Biochemist: The target is a DUF4362 domain-containing protein from Clostridiaceae, possibly just one domain of it. Its sequence is: MNNEKPHEYLALRDTGYMTINSVIDSSGIVDNDIPIRDFFENIDLNYPSKIIIEKYTLEGEPSFKIIEFNGKKIKYIYDLSKTIDKTIKTYKGNNYKIRHESNSIYYDLYNNNKFVINMIYYQIKKI

The starting binder is a nanobody: QVQLVETGGGLVQAGGSLRLSCAASGRTFSIYNMAWFRQAPGTEREFVALIKRDGSTNYADSVKGRFVISRDNDKNMAYLQMNSLKSEDTAIYYCGAIRSRLADNSDSDVLYTYWGQGTQVTVSS

This is the structural model for those sequences.
Amino acid sequence: MNNEKPHEYLALRDTGYMTINSVIDSSGIVDNDIPIRDFFENIDLNYPSKIIIEKYTLEGEPSFKIIEFNGKKIKYIYDLSKTIDKTIKTYKGNNYKIRHESNSIYYDLYNNNKFVINMIYYQIKKI
Amino acid sequence: QVQLVETGGGLVQAGGSLRLSCAASGRTFSIYNMAWFRQAPGTEREFVALIKRDGSTNYADSVKGRFVISRDNDKNMAYLQMNSLKSEDTAIYYCGAIRSRLADNSDSDVLYTYWGQGTQVTVSS
Repeated sequence: MNNEKPHEYLALRDTGYMTINSVIDSSGIVDNDIPIRDFFENIDLNYPSKIIIEKYTLEGEPSFKIIEFNGKKIKYIYDLSKTIDKTIKTYKGNNYKIRHESNSIYYDLYNNNKFVINMIYYQIKKI
Repeated sequence: QVQLVETGGGLVQAGGSLRLSCAASGRTFSIYNMAWFRQAPGTEREFVALIKRDGSTNYADSVKGRFVISRDNDKNMAYLQMNSLKSEDTAIYYCGAIRSRLADNSDSDVLYTYWGQGTQVTVSS
């Protein structure tokens, strides 16, 4: 059943950005990470864009990681409003770093060379 | 998404030259560091040369002064000019791409995101 999908709804409201969608499963695995890589490559190419990453709990609750790049700053929104937590947290920075450990990939938000938070963690599904 | 295709391999006499090309398709590879590795039968894959996004280079000791790596970001190409070839240069040469943002711009092949299929270079003695 469709548990509210803000990606299309938010994209219509935020039409100034290219919007990319991706899904990470409840185990933290993604089939391919091309959409996630494309978004971060847009940052390096200085293309404003937005990614909405949907992750479901084992109980079926959706959570969303929304990352926006406006050409200068990075804004990360962790949206748990559709879960029991009922919270939304926002973080800001001006750069990011990639960590790669075996099949695990981490994208970390930085502000003025200081670590802020890990925005995205996932594993690529082995075939 | 980047696809890499090597060309320019072949048979050459010792002392000769070859120029390898690595063509990238897909998104611009200007945000990648580019490298050449090589592998002879029965050996581990060996680092040859790296060219960073900013044009700076690094070479394996065994090829310094003989090989020159270069890139053309407008054409999505990387090149390896191989001069003064020796029989020990015989190998399959692979082009690799690694995001410049990874902390390691290393001679370690495990961090490279994309690889070409390889092109054979054979140096006759």

Where does it sit?

Structural biologist: Numbering each chain sequentially, not by an antibody scheme, it covers a helical patch bearing target Arg37, Glu41, Asp44 and Leu45, and a neighbouring strand running from Asn95 to His100. The binder's CDR1 meets the helical patch, while CDR3 reaches both. All structures and binding outcomes here are computed predictions, not measurements.

Biochemist: In the first trial, does Ser30Arg with Tyr114Gly gain or lose affinity against the start?

Structural biologist: It is predicted to lose affinity, and its placement becomes uncertain. Binder Ser30 in CDR1 only grazes target Leu45, while Tyr114 in CDR3 hydrogen-bonds to target Arg37. Glycine cannot supply that bond, a plausible cause of the loss.

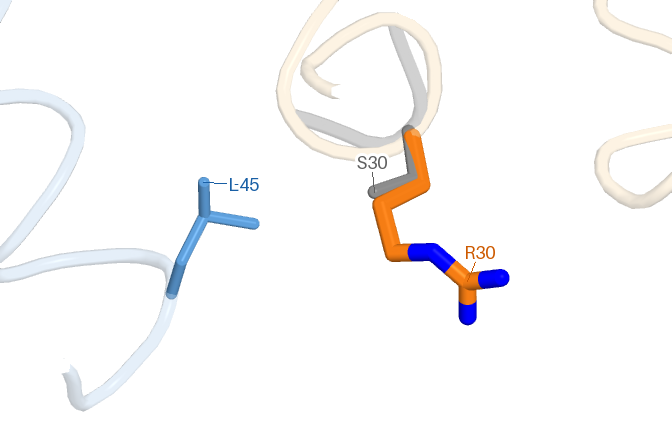
Ser30Arg near target Leu45, overlaid on the earlier pose, with the old side chain gray, the new one orange and target residues blue. Here and below, any dashes link polar atoms that lie close in one sampled model; some don't hold up in repeat predictions, and the text doesn't count them.

Biochemist: Do Ile31Val, Arg99Trp and Arg101Asp bring about stronger binding?

Structural biologist: No, predicted binding weakens greatly, with no reliable pose. Both CDR3 arginines form salt bridges with target Asp44, so removing them and adding an acid probably turns attraction into repulsion. Valine also shortens binder Ile31, which rests against target Glu41, Asp44 and Leu45.

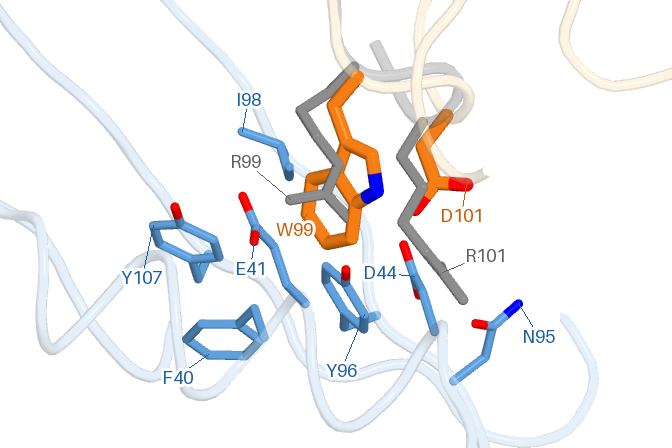
Arg99Trp and Arg101Asp overlaid on the earlier pose, near target Glu41, Asp44 and Tyr96.

Biochemist: Is a variant with Arg27Tyr, Arg99His and Tyr114Trp predicted to be the better binder?

Structural biologist: No, it is predicted far worse and cannot be placed with confidence. Binder Arg27 in CDR1 pairs with target Asp38 and Glu41, and binder Arg99 with target Asp44. Tyrosine and a mostly neutral histidine probably forfeit those salt bridges, while tryptophan lacks the hydroxyl of binder Tyr114.

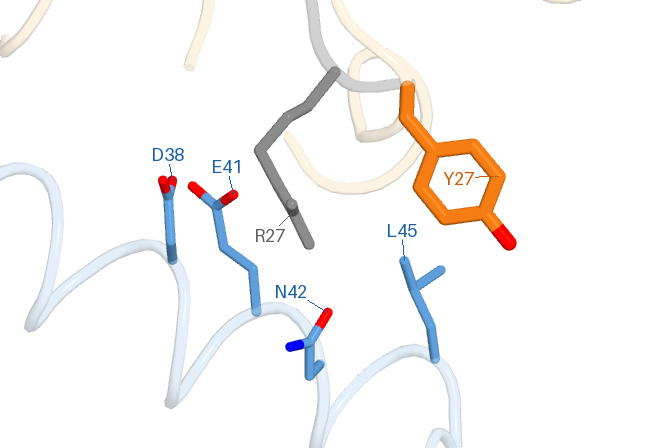
Arg27Tyr with target Asp38, Glu41, Asn42 and Leu45.

Biochemist: Do Arg27Tyr, Arg53Pro and Leu102Trp make it a weaker binder?

Structural biologist: Yes, weaker in the prediction, with an unsettled pose. Binder position 27 again loses its charge, and tryptophan may be too bulky where binder Leu102 lies against target Ile98 and His100. Binder Arg53 has no steady contact, though proline could distort its loop, CDR2.

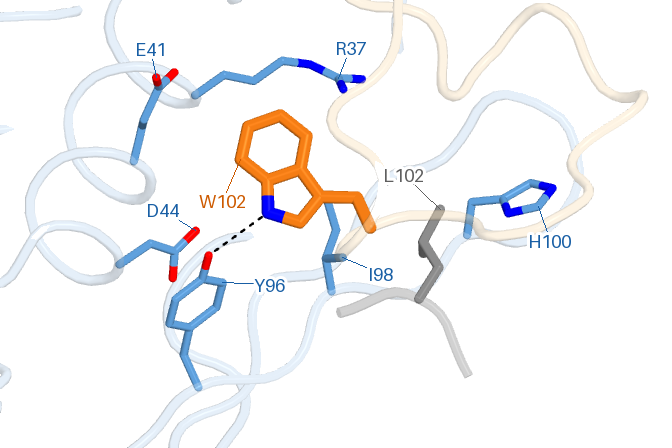
Leu102Trp with target residues including Tyr96, Ile98 and His100.

Biochemist: Does Ser30Met with Arg101Phe gain or lose affinity?

Structural biologist: It loses a great deal of predicted affinity, and no dependable pose emerges. Binder Arg101 ties the helix to the strand, pairing with target Asp44, hydrogen-bonding to Asn95 and Tyr96, and leaning on Ile98. Phenylalanine offers packing but no polar group, which makes it a likelier cause than methionine at peripheral position 30.

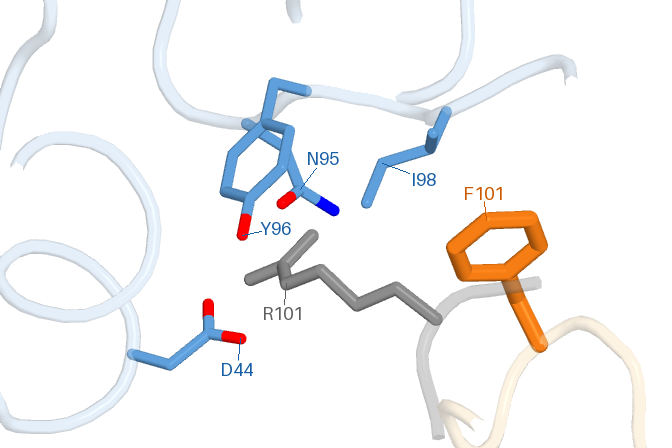
Arg101Phe overlaid on the earlier pose, with target Asp44, Asn95, Tyr96 and Ile98.

Biochemist: Do Ile31Phe, Arg101Leu and Thr113Asn strengthen binding?

Structural biologist: No, modelled binding drops sharply and the docking is doubtful. Leucine, too, leaves target Asp44 without its partner at binder position 101, and phenylalanine may crowd the helix where binder Ile31 fits. Binder Thr113 in CDR3 only brushes target Arg37, so it has little to lose.

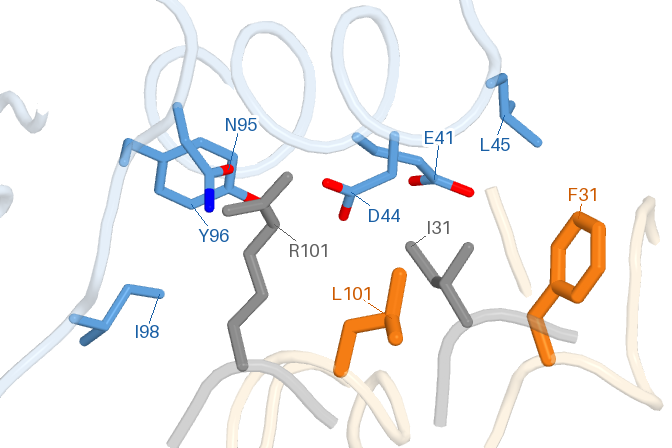
Arg101Leu and Ile31Phe with target residues including Glu41, Asp44, Leu45 and Tyr96.

Biochemist: Is Thr28Ile with Tyr114Leu predicted to be better?

Structural biologist: No, it is predicted worse, without a clear binding mode. Binder Thr28 in CDR1 rests on target Leu45, which isoleucine might also do. Leucine at binder position 114, however, cannot hydrogen-bond to target Arg37, and that may be the cost.

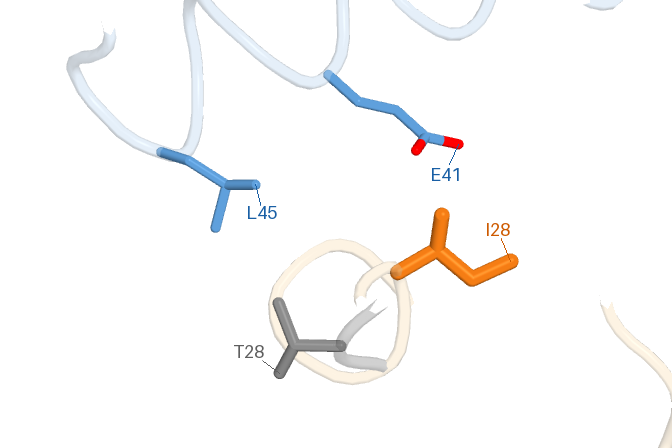
Thr28Ile overlaid on the earlier pose, beside target Glu41 and Leu45.

Biochemist: Do Arg101Lys, Ala103Val and Thr113Asp weaken the binder?

Structural biologist: Not weaker; far stronger, in fact, by prediction. All three CDR3 substitutions carry forward into the best design so far. Binder Lys101 keeps the salt bridge to target Asp44, the hydrogen bond to Asn95 and the packing on Tyr96 and Ile98, though it loses the hydrogen bonds to Tyr96.

Binder Val103, where alanine had no steady contact, lies against target Lys97 and Arg99. Both Lys101 and Val103 make backbone hydrogen bonds with target Ile98, much as paired strands do. Binder Asp113 turns a glancing touch on target Arg37 into a salt bridge.

Elsewhere, binder Tyr32 gains a hydrogen bond to target Arg37. Binder Arg99 trades its salt bridge with target Asp44 for a hydrogen bond to Tyr107, and approaches the like-charged Arg37. Binder Arg27 loses its bridge to target Glu41, and binder Thr28 leaves target Leu45. The strand pairing and added charge pair probably outweigh these losses, but no single substitution can be credited.

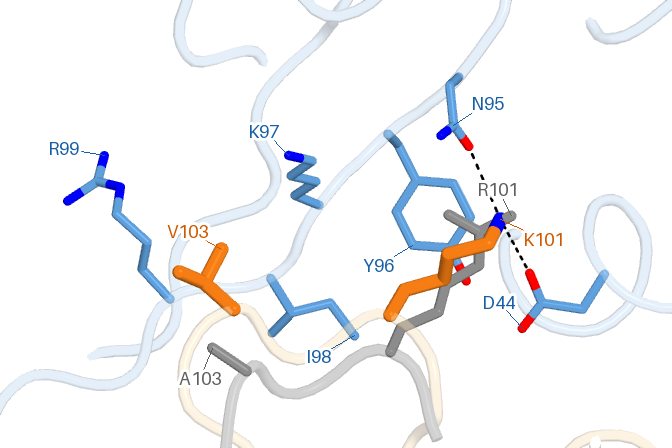
Arg101Lys and Ala103Val with target Asp44 and residues Asn95 to Arg99.

Biochemist: Do Ser30Arg, Asn105Gly and Val110Glu gain or lose affinity against that design?

Structural biologist: They gain predicted affinity, and all three are kept. Binder position 30 gives up its faint touch on target Leu45, and CDR3 positions 105 and 110 have no steady contact before or after, so contacts don't explain the gain. Arg30 being tolerated here points toward Tyr114Gly in the first trial, although the background differs.

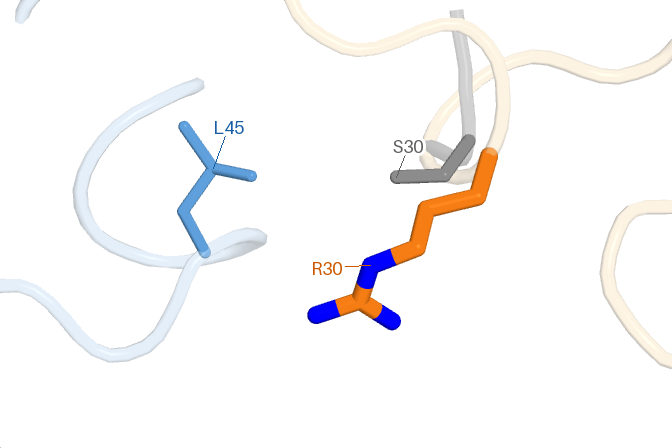
Ser30Arg beside target Leu45.

Biochemist: Does Ile31Phe with Asp113Asn bring stronger binding?

Structural biologist: No, predicted binding falls steeply and the pose is no longer reliable. Asparagine resembles binder Asp113 in shape but lacks the charge for a salt bridge with target Arg37. Phenylalanine at binder position 31 may again crowd target Glu41, Asp44 and Leu45. Either could be responsible.

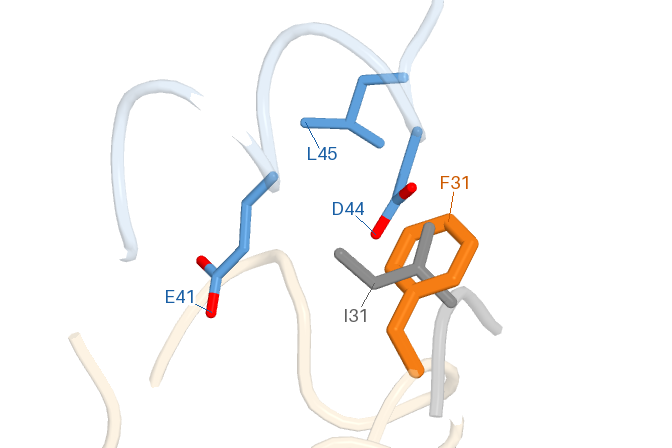
Ile31Phe with target Glu41, Asp44 and Leu45.

Biochemist: Is the variant with Arg99Asn, Leu102Ser and Leu111Thr predicted to be better?

Structural biologist: No, it is predicted much worse. In this background binder Arg99 pairs with target Glu41 and hydrogen-bonds to Tyr107. Asparagine loses both, keeping the packing on target Ile98 and finding a hydrogen bond to Asp44. Binder Leu102 covers target Ile98 and His100, and Leu111, also in CDR3, covers His100; their smaller, polar replacements hardly reach. Binder Arg53 also loses a hydrogen bond it has acquired to the backbone of target Asp44. Lost charge and thinner packing probably both matter.

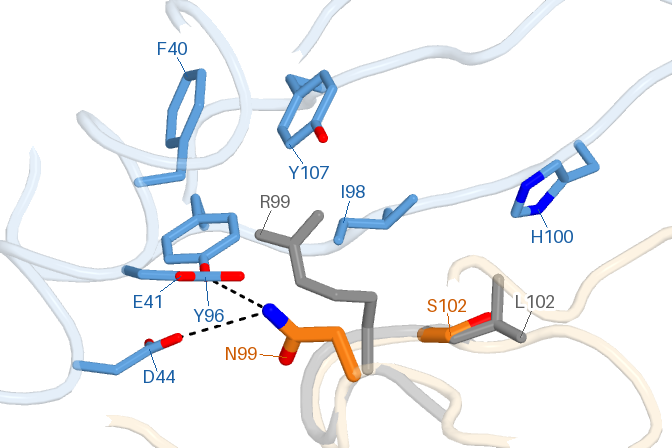
Arg99Asn and Leu102Ser with target residues including Glu41, Asp44, Ile98 and His100.

Biochemist: Do Arg27Asn, Arg99His and Leu102Met make a weaker binder?

Structural biologist: Yes, much weaker as modelled, with no trustworthy placement. Binder Arg27 now only skims target Leu45, and methionine could plausibly replace binder Leu102 against target Ile98 and His100. Suspicion falls on histidine, which lacks the reach and steady charge of binder Arg99.

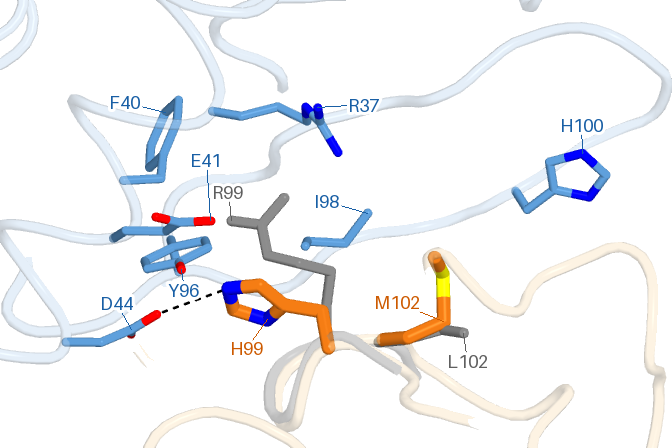
Arg99His and Leu102Met with target residues including Glu41, Ile98 and His100.

Biochemist: Do Arg99Met, Leu111Tyr and Tyr114Ile gain or lose affinity?

Structural biologist: The predicted loss is large, and the pose uncertain. Methionine keeps much of binder Arg99's length but cannot replace its polar contacts with target Glu41 and Tyr107. Isoleucine removes binder Tyr114's hydrogen bond to target Arg37, and tyrosine at 111 may fit target His100 less well than leucine.

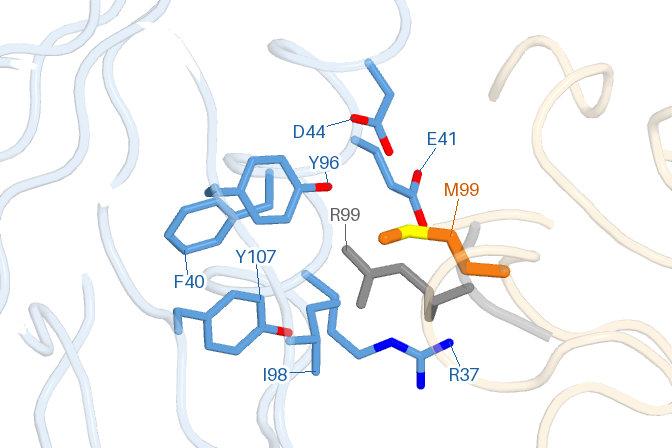
Arg99Met with target residues including Arg37, Glu41, Ile98 and Tyr107.

Biochemist: Does Ile31Val with Arg99Thr strengthen binding?

Structural biologist: No, binding is expected to weaken greatly, and the arrangement is unresolved. Both binder side chains shrink: valine offers the target helix less packing, and threonine is uncharged and probably too short to reach target Tyr107.

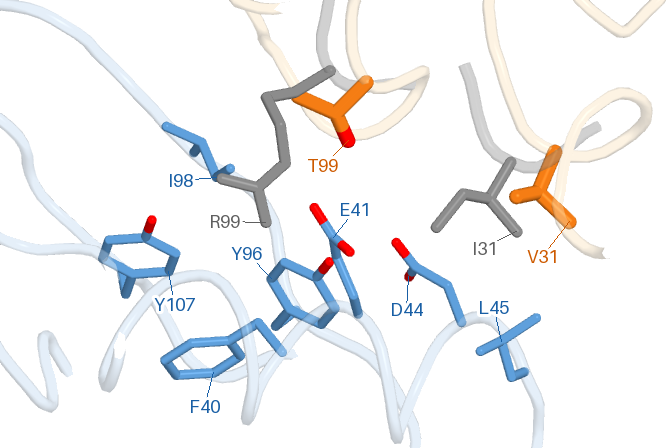
Arg99Thr and Ile31Val with target residues including Glu41, Asp44, Leu45 and Tyr107.

Biochemist: Is Tyr32Arg with Arg53Gly predicted to be better?

Structural biologist: No, it is predicted far worse and does not dock convincingly. Binder Tyr32 in CDR1 hydrogen-bonds to both target Arg37 and Glu41, and rests on the latter. Arginine might suit the acid but repel Arg37. Glycine at binder position 53 removes the side chain that reaches toward target Asp44's backbone.

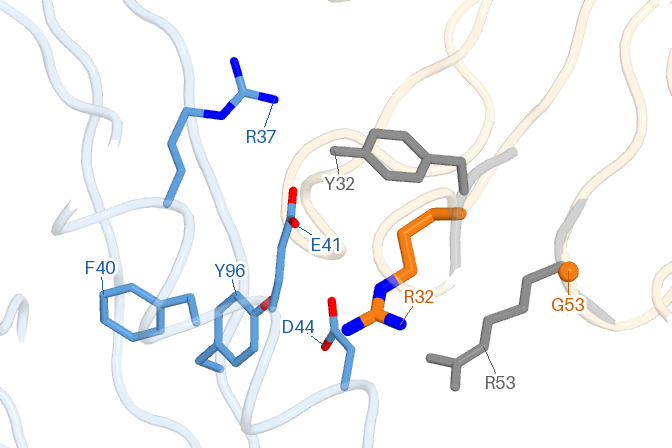
Tyr32Arg and Arg53Gly overlaid on the earlier pose, near target Arg37, Glu41 and Asp44.

Biochemist: Do Tyr32Leu, Arg53Phe and Arg99Tyr weaken it?

Structural biologist: Yes, predicted binding is far weaker, with no settled pose. Leucine and phenylalanine cannot make the side-chain hydrogen bonds of binder Tyr32 and Arg53, and tyrosine at 99 has no charge to offer target Glu41. The polar helical patch probably gains little from these more hydrophobic partners.

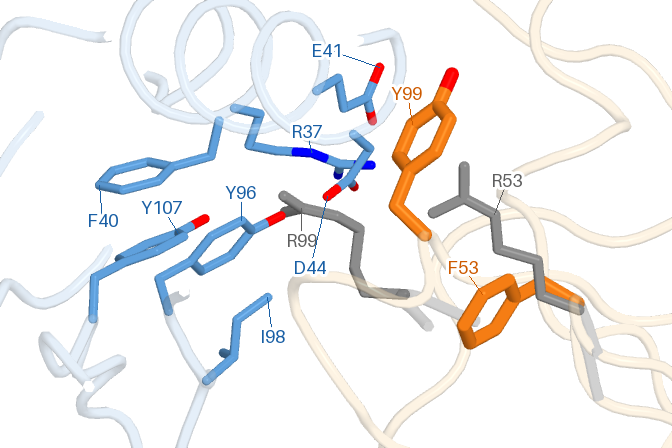
Arg99Tyr and Arg53Phe overlaid on the earlier pose, near target Glu41, Asp44 and Tyr107.

Biochemist: Does Asp104Gly with Ser108Asn gain or lose affinity?

Structural biologist: It gains predicted affinity, and both substitutions join the best design so far. Neither CDR3 position contacts the target steadily, before or after. Glycine might ease the turn following binder Val103, but that is conjecture; the contacts give no explanation.

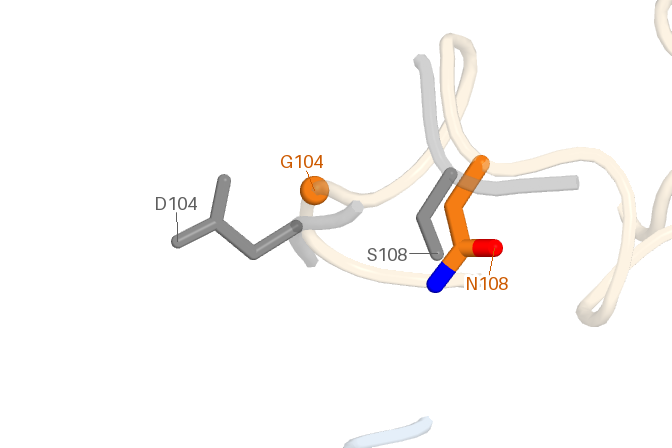
Asp104Gly and Ser108Asn, with no target residue close enough to be drawn.

Biochemist: Does Arg99Lys with Ser100Arg bring stronger binding?

Structural biologist: No, predicted binding weakens greatly and the placement becomes doubtful. Binder Arg99 here leans on target Ile98 and hydrogen-bonds to Tyr107. Lysine keeps the charge but lacks arginine's flat, multi-donor tip, so charge alone may not suffice. Alternatively, arginine may not fit where binder Ser100 just touches target Asp44.

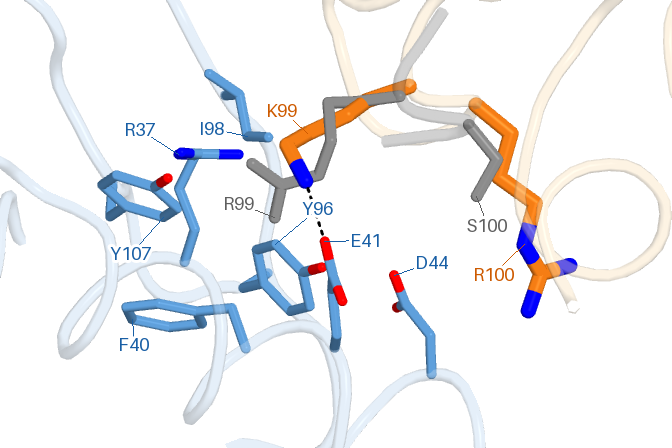
Arg99Lys and Ser100Arg with target residues including Asp44, Ile98 and Tyr107.

Biochemist: Which design is best overall?

Structural biologist: The one combining Ser30Arg, Arg101Lys, Ala103Val, Asp104Gly, Asn105Gly, Ser108Asn, Val110Glu and Thr113Asp. It is predicted to bind far better than the start, through a confidently modelled interface. Its sequence is: QVQLVETGGGLVQAGGSLRLSCAASGRTFRIYNMAWFRQAPGTEREFVALIKRDGSTNYADSVKGRFVISRDNDKNMAYLQMNSLKSEDTAIYYCGAIRSKLVGGSDNDELYDYWGQGTQVTVSS

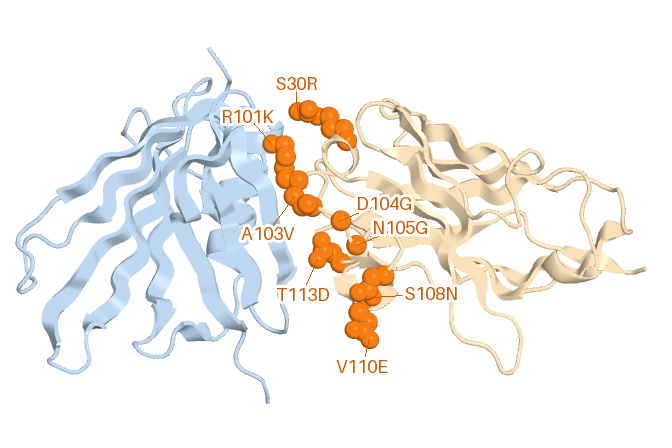
The final complex, with the target pale blue, the binder pale orange and the side chains that differ from the start as orange spheres.

Biochemist: What does this target want from a binder?

Structural biologist: Since the substitutions come in groups, each preference is an inference. Along the strand, the predictions favor binder Lys101 and Val103 pairing with target Ile98's backbone, Leu102 and Leu111 covering target His100, and Arg99 reaching target Tyr107. On the helix, they favor complementary charges: Lys101 for target Asp44 and Asp113 for target Arg37. Binder Ile31 supplies medium-sized hydrophobic packing, Tyr32 bridges target Arg37 and Glu41, and Arg53 meets target Asp44's backbone.

The predictions disfavor variants that replace binder Arg99 or Tyr114, remove the positive charge at 101, neutralize Asp113, resize Ile31 or put small polar residues in place of the two leucines. The CDR3 positions that make no steady contact appear to leave more room for change.